# Side-chain changes in a nanobody against CheW

This site on the chemotaxis protein CheW from Mesoaciditogaceae mixes aliphatic side chains with glutamates, largely along β-strands. A binder has to cover the hydrophobic groups while leaving nearby carboxylates and backbone amides either solvated or paired.

Target sequence: MTVKAPEKPFEILGLIINDREYAVDIEMVELIVETPEIAKVPNSKDFLKGVMNLRGRIVPVVDTKKLTKSSGKESNPNSNIVITRIEDNEVGFLVDSVTEVMWVKPDEFDTTLKIDGSSYVKGVIMKGNRLLSFLDLAKIVKDEIDSNI

Starting nanobody: QVQLQESGGGLVQAGGSLRLSCAASGRNSVFLLNGWFRQAPGKEREFVAAITVSGSTIKYVDSVKGRFTISRDNSKNTVYLEMNSLKPEDTAVYYCGATHDKYPDSDDAESYDYWGQGTQVTVSS

Here is the predicted structure of the unmutated complex.
């Protein structure tokens, strides 16, 4: 699938991962929690932080620092998990914090800029002097959860 | 650390209008669902209206439909309730609620994790 600039405004949830700003589509987000105890899964890939119990369901938790390859600090004591639903997959994404919800106009999104070396960034959102890397959560789930968890 | 602050309540004549605001502040103040509830003296808290963070889903109790409008401004982290054609039976303390959960039962007060202190609305005949 070719990365395509949006034709109309859309809303994003702002995130902090390794002191850098990221964004995800707010429509994929179902729940935001403060990070609970995460049960490690033996012999899992390093991007899988583990699993958590969410209201009786076992939800995999992805360590976004492993997927983004960001050159920041590793730990944040006040981290959050952003719970998403993407095509029947319920997946949590561990982030350092959530910041805000904002509208993004089509001319504020640039698919040609790549600040993060990760293949999971589909573009950069430009809000004044702020640059936010837009994460492709659907691609992460397809490539890392559906194919080999 | 999350704070919800209602404002805009007061005394108004029947048929009048008021606009309530619910401003959110503090860490972890990004909510996926916001609602308005009200409680008249001697009655249980009653659902009034709810709105998702994107505004894509809005729900009203039947008794206010067509008279009340819920809206939000995410740049100000504020939710509004525009109340028109007010009736004496709308007299209550109005509470805003919020949660980090997109899909609870939006008309169930137990679905909301954070509450403001309430603002009094009094509609005189």
């Amino acid at each position: 699938m070719t990365v395509k600039a949006p034709e109309k405004p859309f809303e994003i949830l702002g995130l902090i991962i390794n002191d850098r700003e990221y964004a995800v589509d707010i429509e994929m987000v179902e729940l935001i929690v403060e990070t609970p105890e995460i049960a490690k899964v033996p012999n899992s890939k390093d991007f899988l932080k583990g699993v958590m119990n969410l209201r009786g369901r076992i939800v995999p938790v992805v360590d976004t620092k492993k997927l983004t390859k960001s050159s920041g600090k590793e730990s944040n004591p006040n981290s959050n998990i952003v719970i998403t639903r993407i095509e029947d997959n319920e997946v949590g994404f561990l982030v350092d914090s959530v910041t805000e919800v904002m509208w993004v106009k089509p001319d504020e999104f640039d698919t040609t800029l790549k600040i993060d070396g990760s293949s999971y960034v589909k573009g950069v959102i430009m809000k004044g002097n702020r640059l936010l890397s837009f994460l492709d959560l659907a691609k992460i789930v397809k490539d890392e959860i559906d194919s080999n968890i | 650390q999350v704070q919800l602050q209602e404002s805009g309540g007061g005394l108004v004549q029947a048929g009048g209008s008021l606009r309530l605001s619910c401003a959110a502040s503090g860490r972890n103040s990004v909510f996926l669902l916001n609602g308005w509830f009200r409680q008249a003296p001697g009655k249980e808290r009653e659902f009034v209206a709810a709105i998702t963070v994107s505004g894509s889903t809005i729900k009203y109790v039947d008794s206010v439909k067509g008279r009340f409008t819920i809206s939000r401004d995410n740049s100000k982290n504020t939710v509004y309730l525009e109340m028109n054609s007010l009736k004496p039976e709308d007299t209550a303390v109005y509470y805003c609620g919020a949660t980090h959960d997109k899909y609870p039962d939006s008309d169930d007060a137990e679905s909301y994790d954070y509450w403001g202190q309430g603002t009094q609305v009094t509609v005189s005949s």

All structures and binding outcomes here are computational predictions, with no laboratory measurement behind them. Numbering is sequential along each chain and follows no antibody scheme.

In the starting model, which is the first lead, CDR3 residues His100 and Lys102 pair with the backbone of target Ile32 and Glu30, respectively. Binder Val30 and Leu32 in CDR1 and Val53 in CDR2 supply hydrophobic contacts.

## 1. Arginine in place of Lys102

The predicted effect of arginine in place of Lys102 is to reduce binding. Both residues form a salt bridge with target Glu27 and pair with Glu30, but arginine hydrogen-bonds to the backbone of Ile26 and Val29 instead of Glu27. These contacts do not explain the decline.

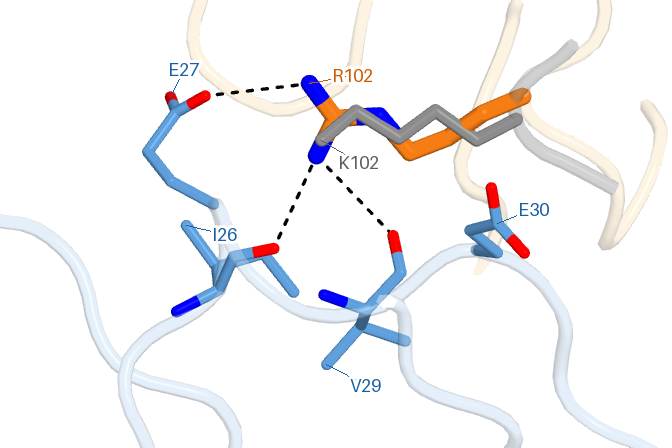
Arginine (orange) in place of Lys102 (gray), with target Ile26, Glu27, Val29 and Glu30 (blue). Each close-up shows one of several predicted models, with close polar atoms joined by dashes; the discussion ignores those that don't recur across predictions.

## 2. Arginine in place of Ser54

With arginine in place of Ser54, modelled affinity falls sharply. This CDR2 position trades its hydrogen bond to target Glu27 for a salt bridge, but binder Lys102 loses its own bridge and Asn28 its bond to target Glu34. The long side chain may displace existing partners.

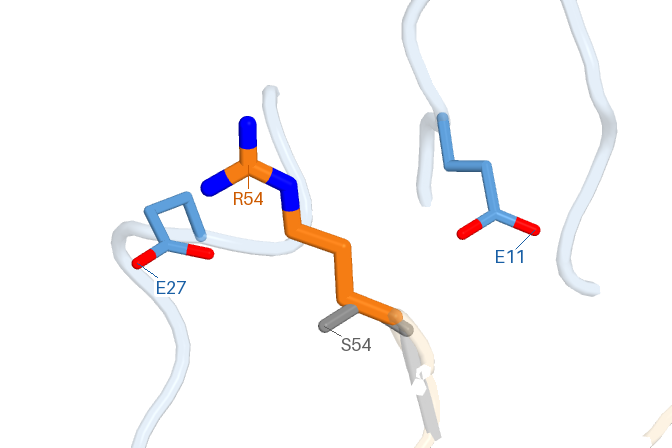
Arginine in place of Ser54, with target Glu11 and Glu27.

## 3. Changes at Asn28, Ser54 and Asp101

Incorporating tyrosine in place of Asn28, valine in place of Ser54 and serine in place of Asp101 greatly reduces predicted affinity. The original residues make polar contacts with target Glu34, Glu27 and Arg55, respectively. The mutant cannot be placed reliably, and no single change can be blamed.

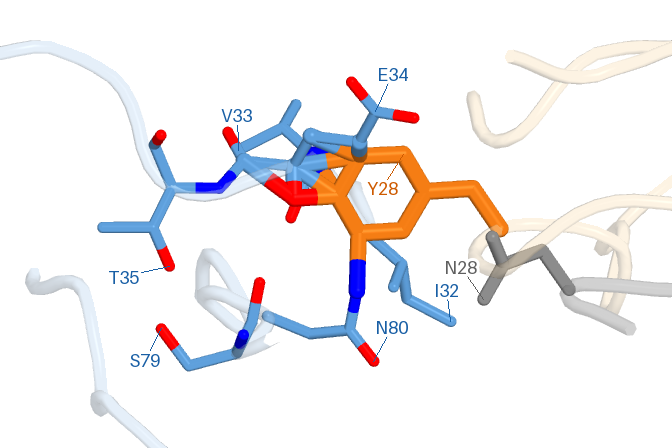
Tyrosine in place of Asn28, with target Ile32, Glu34 and Asn80.

## 4. Tyrosine in place of Lys102

Tyrosine in place of Lys102 is a large downgrade to computed binding. No dependable binding mode emerges, plausibly because a neutral ring cannot reproduce lysine's salt bridge to target Glu27.

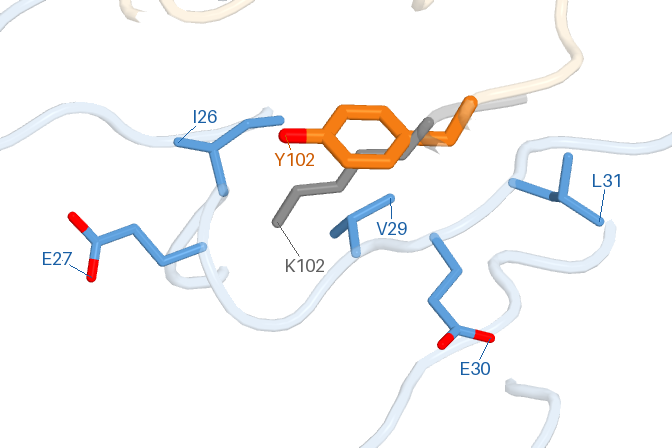
Tyrosine in place of Lys102, with target Glu27, Val29 and Glu30.

## 5. Histidine in place of Ser54

What histidine in place of Ser54 does to predicted binding is reduce it. The ring rests against target Ile26 and Glu27, but serine's hydrogen bond and the binder's Lys102 salt bridge both disappear, suggesting crowding around the glutamate.

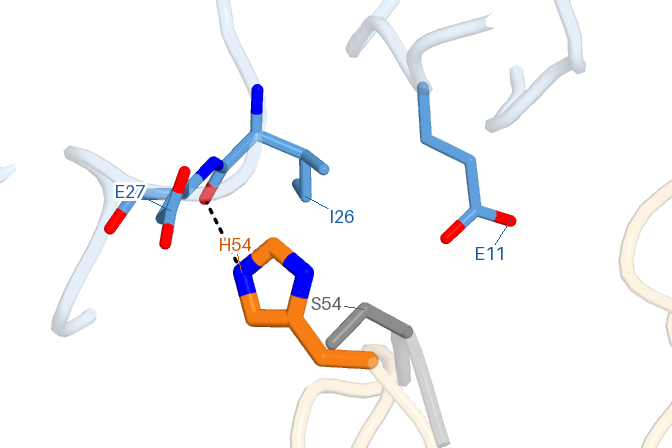
Histidine in place of Ser54, with target Glu11, Ile26 and Glu27.

## 6. Isoleucine in place of Leu32

When the binder carries isoleucine in place of Leu32, expected affinity falls steeply. Leucine lies across target Val29, Glu30, Leu31 and Ile32, whereas the mutant's placement is uncertain. As the two side chains are isomers, shape probably matters here beyond hydrophobicity.

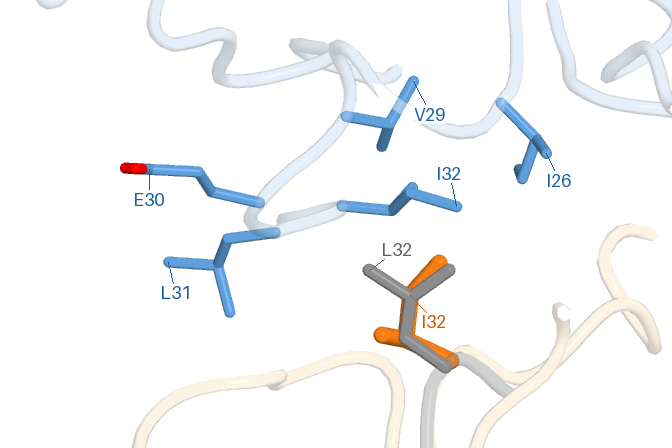
Isoleucine in place of binder Leu32, with target Ile26 and Val29 through Ile32.

## 7. Changes at Leu32, Val53 and Lys102

Introducing glutamate in place of Leu32, tyrosine in place of Val53 and glycine in place of Lys102 strongly reduces modelled affinity. No reliable complex results. Possible causes include charge in leucine's hydrophobic seat, bulk where valine meets target Ile26 and Val101, and removal of lysine's salt bridge.

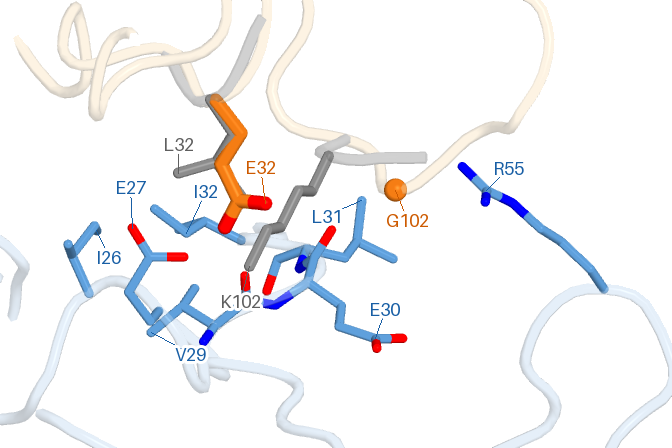
Glutamate in place of Leu32 and glycine in place of Lys102, laid onto the lead's pose beside target Glu27 and Val29 through Ile32.

## 8. Changes at Leu32, Ser54 and His100

Glutamate in place of both Leu32 and His100, with glycine in place of Ser54, is a major predicted downgrade. The docking is again uncertain. Both new carboxylates replace residues that touch target Ile32, probably a poor match, although their effects cannot be separated from glycine's.

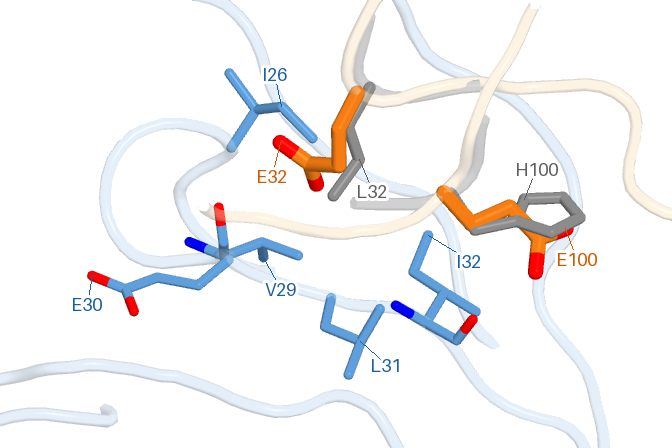
Glutamate in place of Leu32 and His100, laid onto the lead's pose beside target Val29 through Ile32.

## 9. Threonine in place of Ser54

The computed effect of threonine in place of Ser54 is to improve binding. The hydrogen bond to target Glu27 gives way to packing against Glu11 and Ile26. One added methyl group may fill space without crowding. This mutant becomes the current lead.

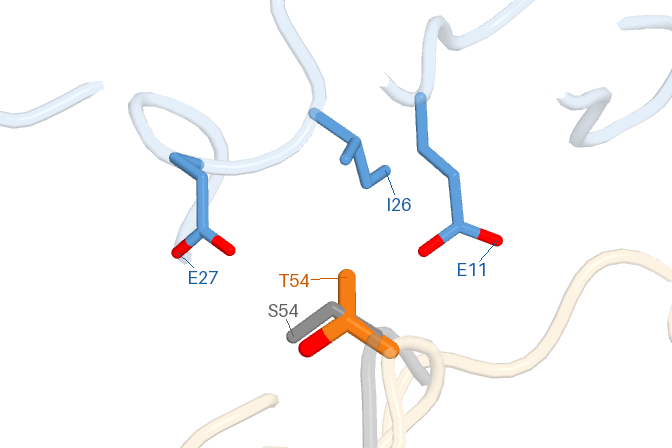
Threonine in place of Ser54, with target Glu11, Ile26 and Glu27.

## 10. Changes at Arg27, Asp101 and Tyr103

With serine in place of Arg27, arginine in place of Asp101 and tryptophan in place of Tyr103, predicted affinity drops markedly. The salt bridge from position 101 to target Arg55 becomes a pairing of like charges, a likely but unisolated cause. The other two positions lose marginal contacts, binder Leu32 leaves target Ile32, and binder Lys102 loses its salt bridge.

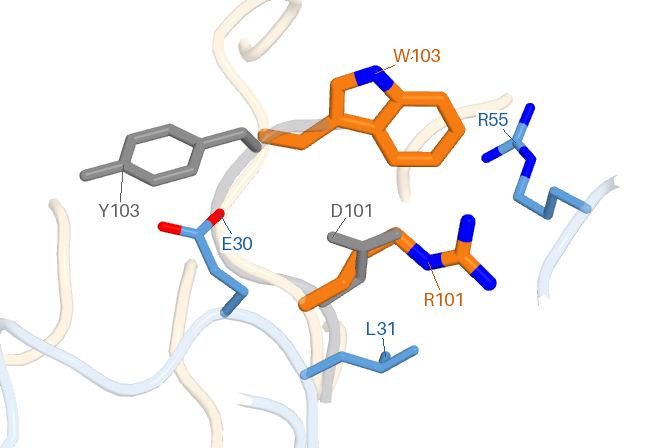
Arginine in place of Asp101 and tryptophan in place of Tyr103, with target Glu30, Leu31 and Arg55.

## 11. Asparagine in place of Val30

Incorporating asparagine in place of Val30 is expected to reduce affinity severely. Valine sits against target Val98 and Glu100, while the mutant finds no convincing orientation. A polar amide seems a poor substitute for this nonpolar contact.

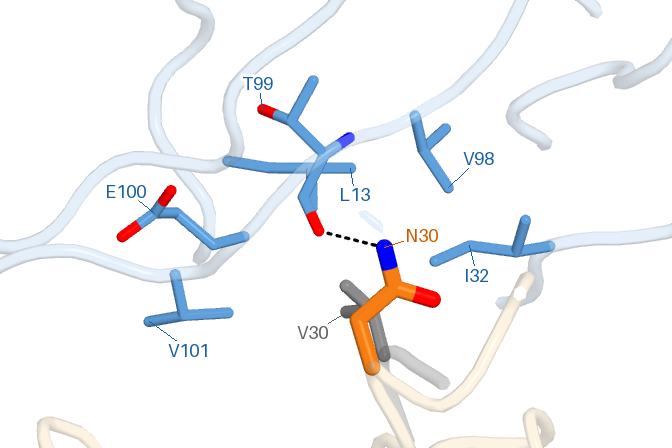
Asparagine in place of Val30, with target Leu13, Val98 and Glu100.

## 12. Lysine in place of Ser56

Lysine in place of Ser56 is roughly neutral for modelled binding. This CDR2 serine has no stable target contact. Lysine gains a salt bridge to target Glu27 as binder Lys102 loses one, apparently an even exchange. The change is not kept.

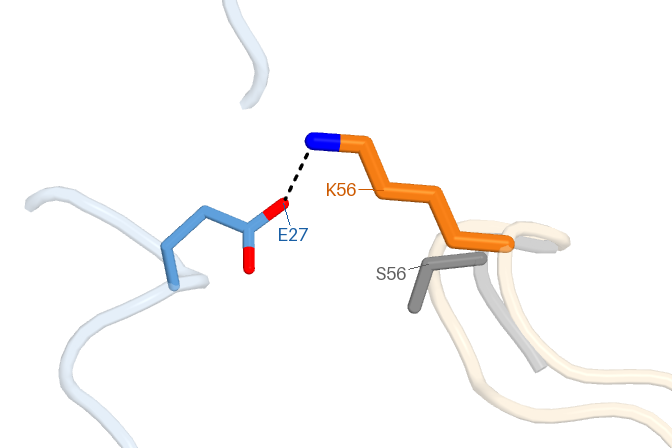
Lysine in place of Ser56, with target Glu27.

## 13. Changes at Ser56, His100 and Lys102

The joint effect of lysine in place of Ser56 and arginine in place of both His100 and Lys102 is to improve predicted binding. Lys56 and Arg102 now bridge to target Glu27 simultaneously, and Arg100 retains the packing and backbone bond with target Ile32. Neither Lys56 nor Arg102 helps alone in earlier mutants, so the gain may reflect Arg100 or the combination. All three join Thr54 in the current lead.

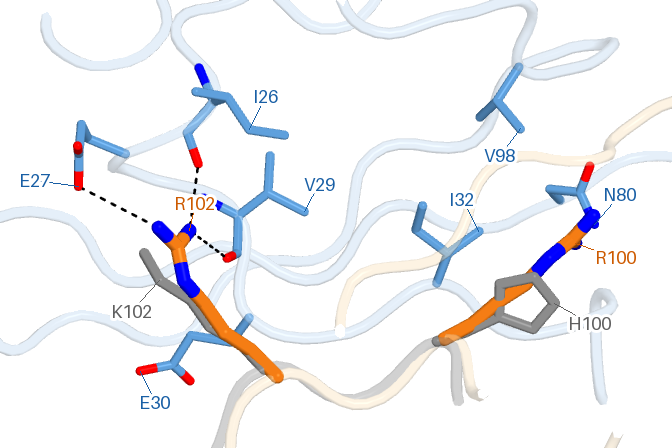
Arginine in place of Lys102 and His100, with target Glu27, Glu30, Ile32 and Asn80.

## 14. Valine in place of Asn28

When CDR1 carries valine in place of Asn28, computed affinity holds. Asparagine only grazes target Asn80, Ser97 and Val98 in the current lead, and valine makes no lasting contact, so little appears to be lost. The lead keeps Asn28.

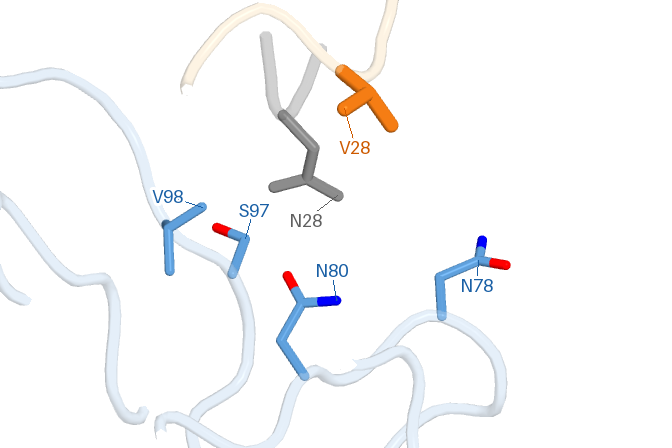
Valine in place of Asn28, with target Asn78, Asn80, Ser97 and Val98.

## 15. Histidine in place of Thr54

Introducing histidine in place of Thr54 greatly reduces predicted affinity. Packing shifts from target Ile26 to Glu27, and a new bond from binder Arg102 to the Glu27 backbone does not compensate. As in mutant 5, the ring may be too large.

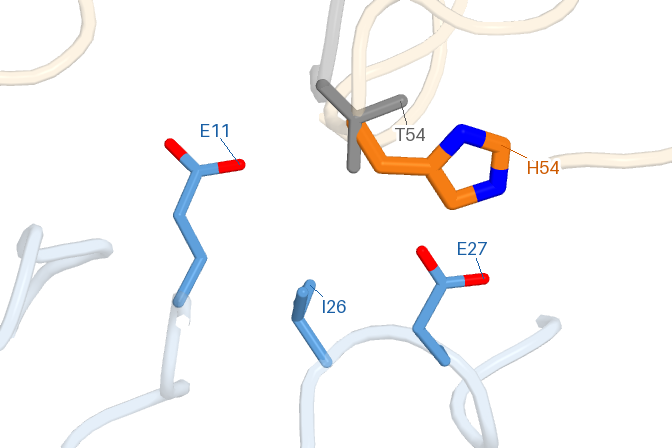
Histidine in place of Thr54, with target Glu11, Ile26 and Glu27.

## 16. Aspartate in place of Asn28

Aspartate in place of Asn28 is an upgrade to modelled binding. Glancing contacts become packing against target Ser97 and Val98, with a hydrogen bond to the Val98 backbone, and binder Arg27 gains a bond to the backbone of target Asp96. The carboxylate, a stronger acceptor than the amide, may anchor CDR1. The change is carried forward.

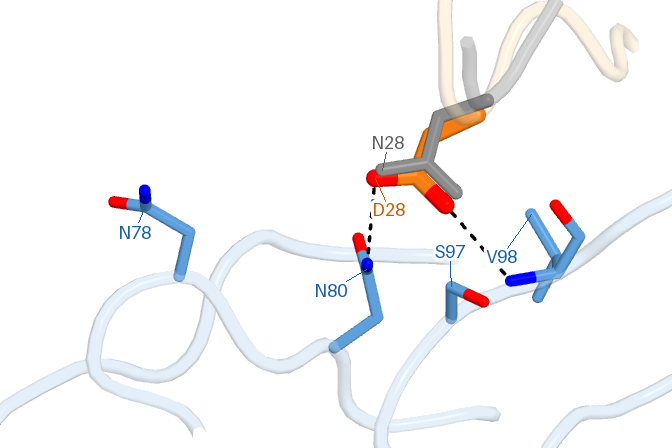
Aspartate in place of Asn28, with target Asn78, Asn80, Ser97 and Val98.

## 17. Histidine in place of Arg100

The predicted effect of restoring histidine in place of Arg100 is to reduce binding. Contacts with target Ile32 persist, but arginine's hydrogen bond to target Asn80 is lost. Binder Arg27 and Asp28 also lose their bonds to the target backbone, and Asp28 ends up near the like charge of target Glu34. Arg100 thus appears to support CDR1 in this background, and it is retained.

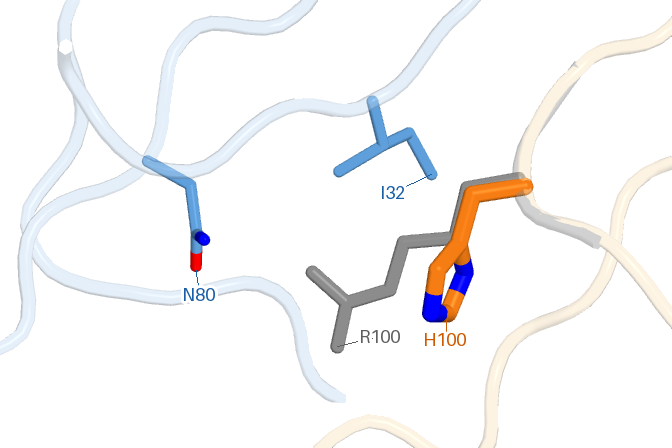
Histidine in place of Arg100, with target Ile32 and Asn80.

## The resulting design and what CheW favors

The best design is mutant 16, which carries Asp28, Thr54, Lys56, Arg100 and Arg102. Its interface is modelled with confidence, and its predicted binding is far better than that of the starting nanobody.

Final sequence: QVQLQESGGGLVQAGGSLRLSCAASGRDSVFLLNGWFRQAPGKEREFVAAITVTGKTIKYVDSVKGRFTISRDNSKNTVYLEMNSLKPEDTAVYYCGATRDRYPDSDDAESYDYWGQGTQVTVSS

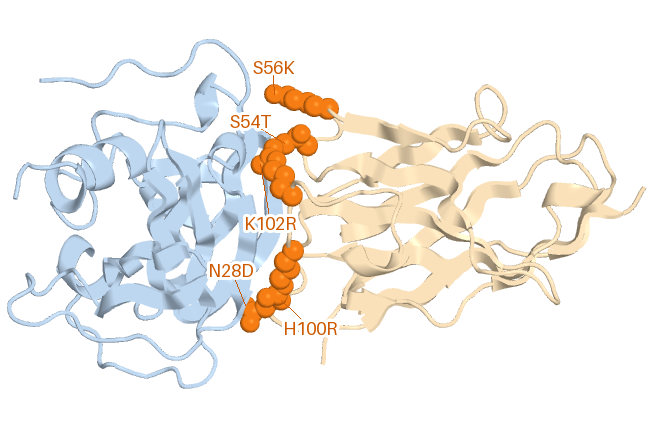
The final complex, with CheW pale blue, the nanobody pale orange and the changed side chains as orange spheres.

The predictions favor a binder with an aliphatic center: leucine at 32, valine at 30 and probably valine at 53, which is never changed alone. Beside it, Arg100 and Arg102 pair with the target backbone, and an acidic residue at 101 meets target Arg55. They also favor cations at 56 and 102 sharing target Glu27, a benefit seen only alongside Arg100, as well as a compact threonine at 54 and an aspartate at 28 that reaches the backbone of target Val98.

They disfavor bulky residues at binder position 54, a polar amide at 30, β-branching at 32, a neutral ring at 102 and, less certainly, acids at 32 or 100 and a cation at 101. An added salt bridge appears to offer nothing when it merely displaces another.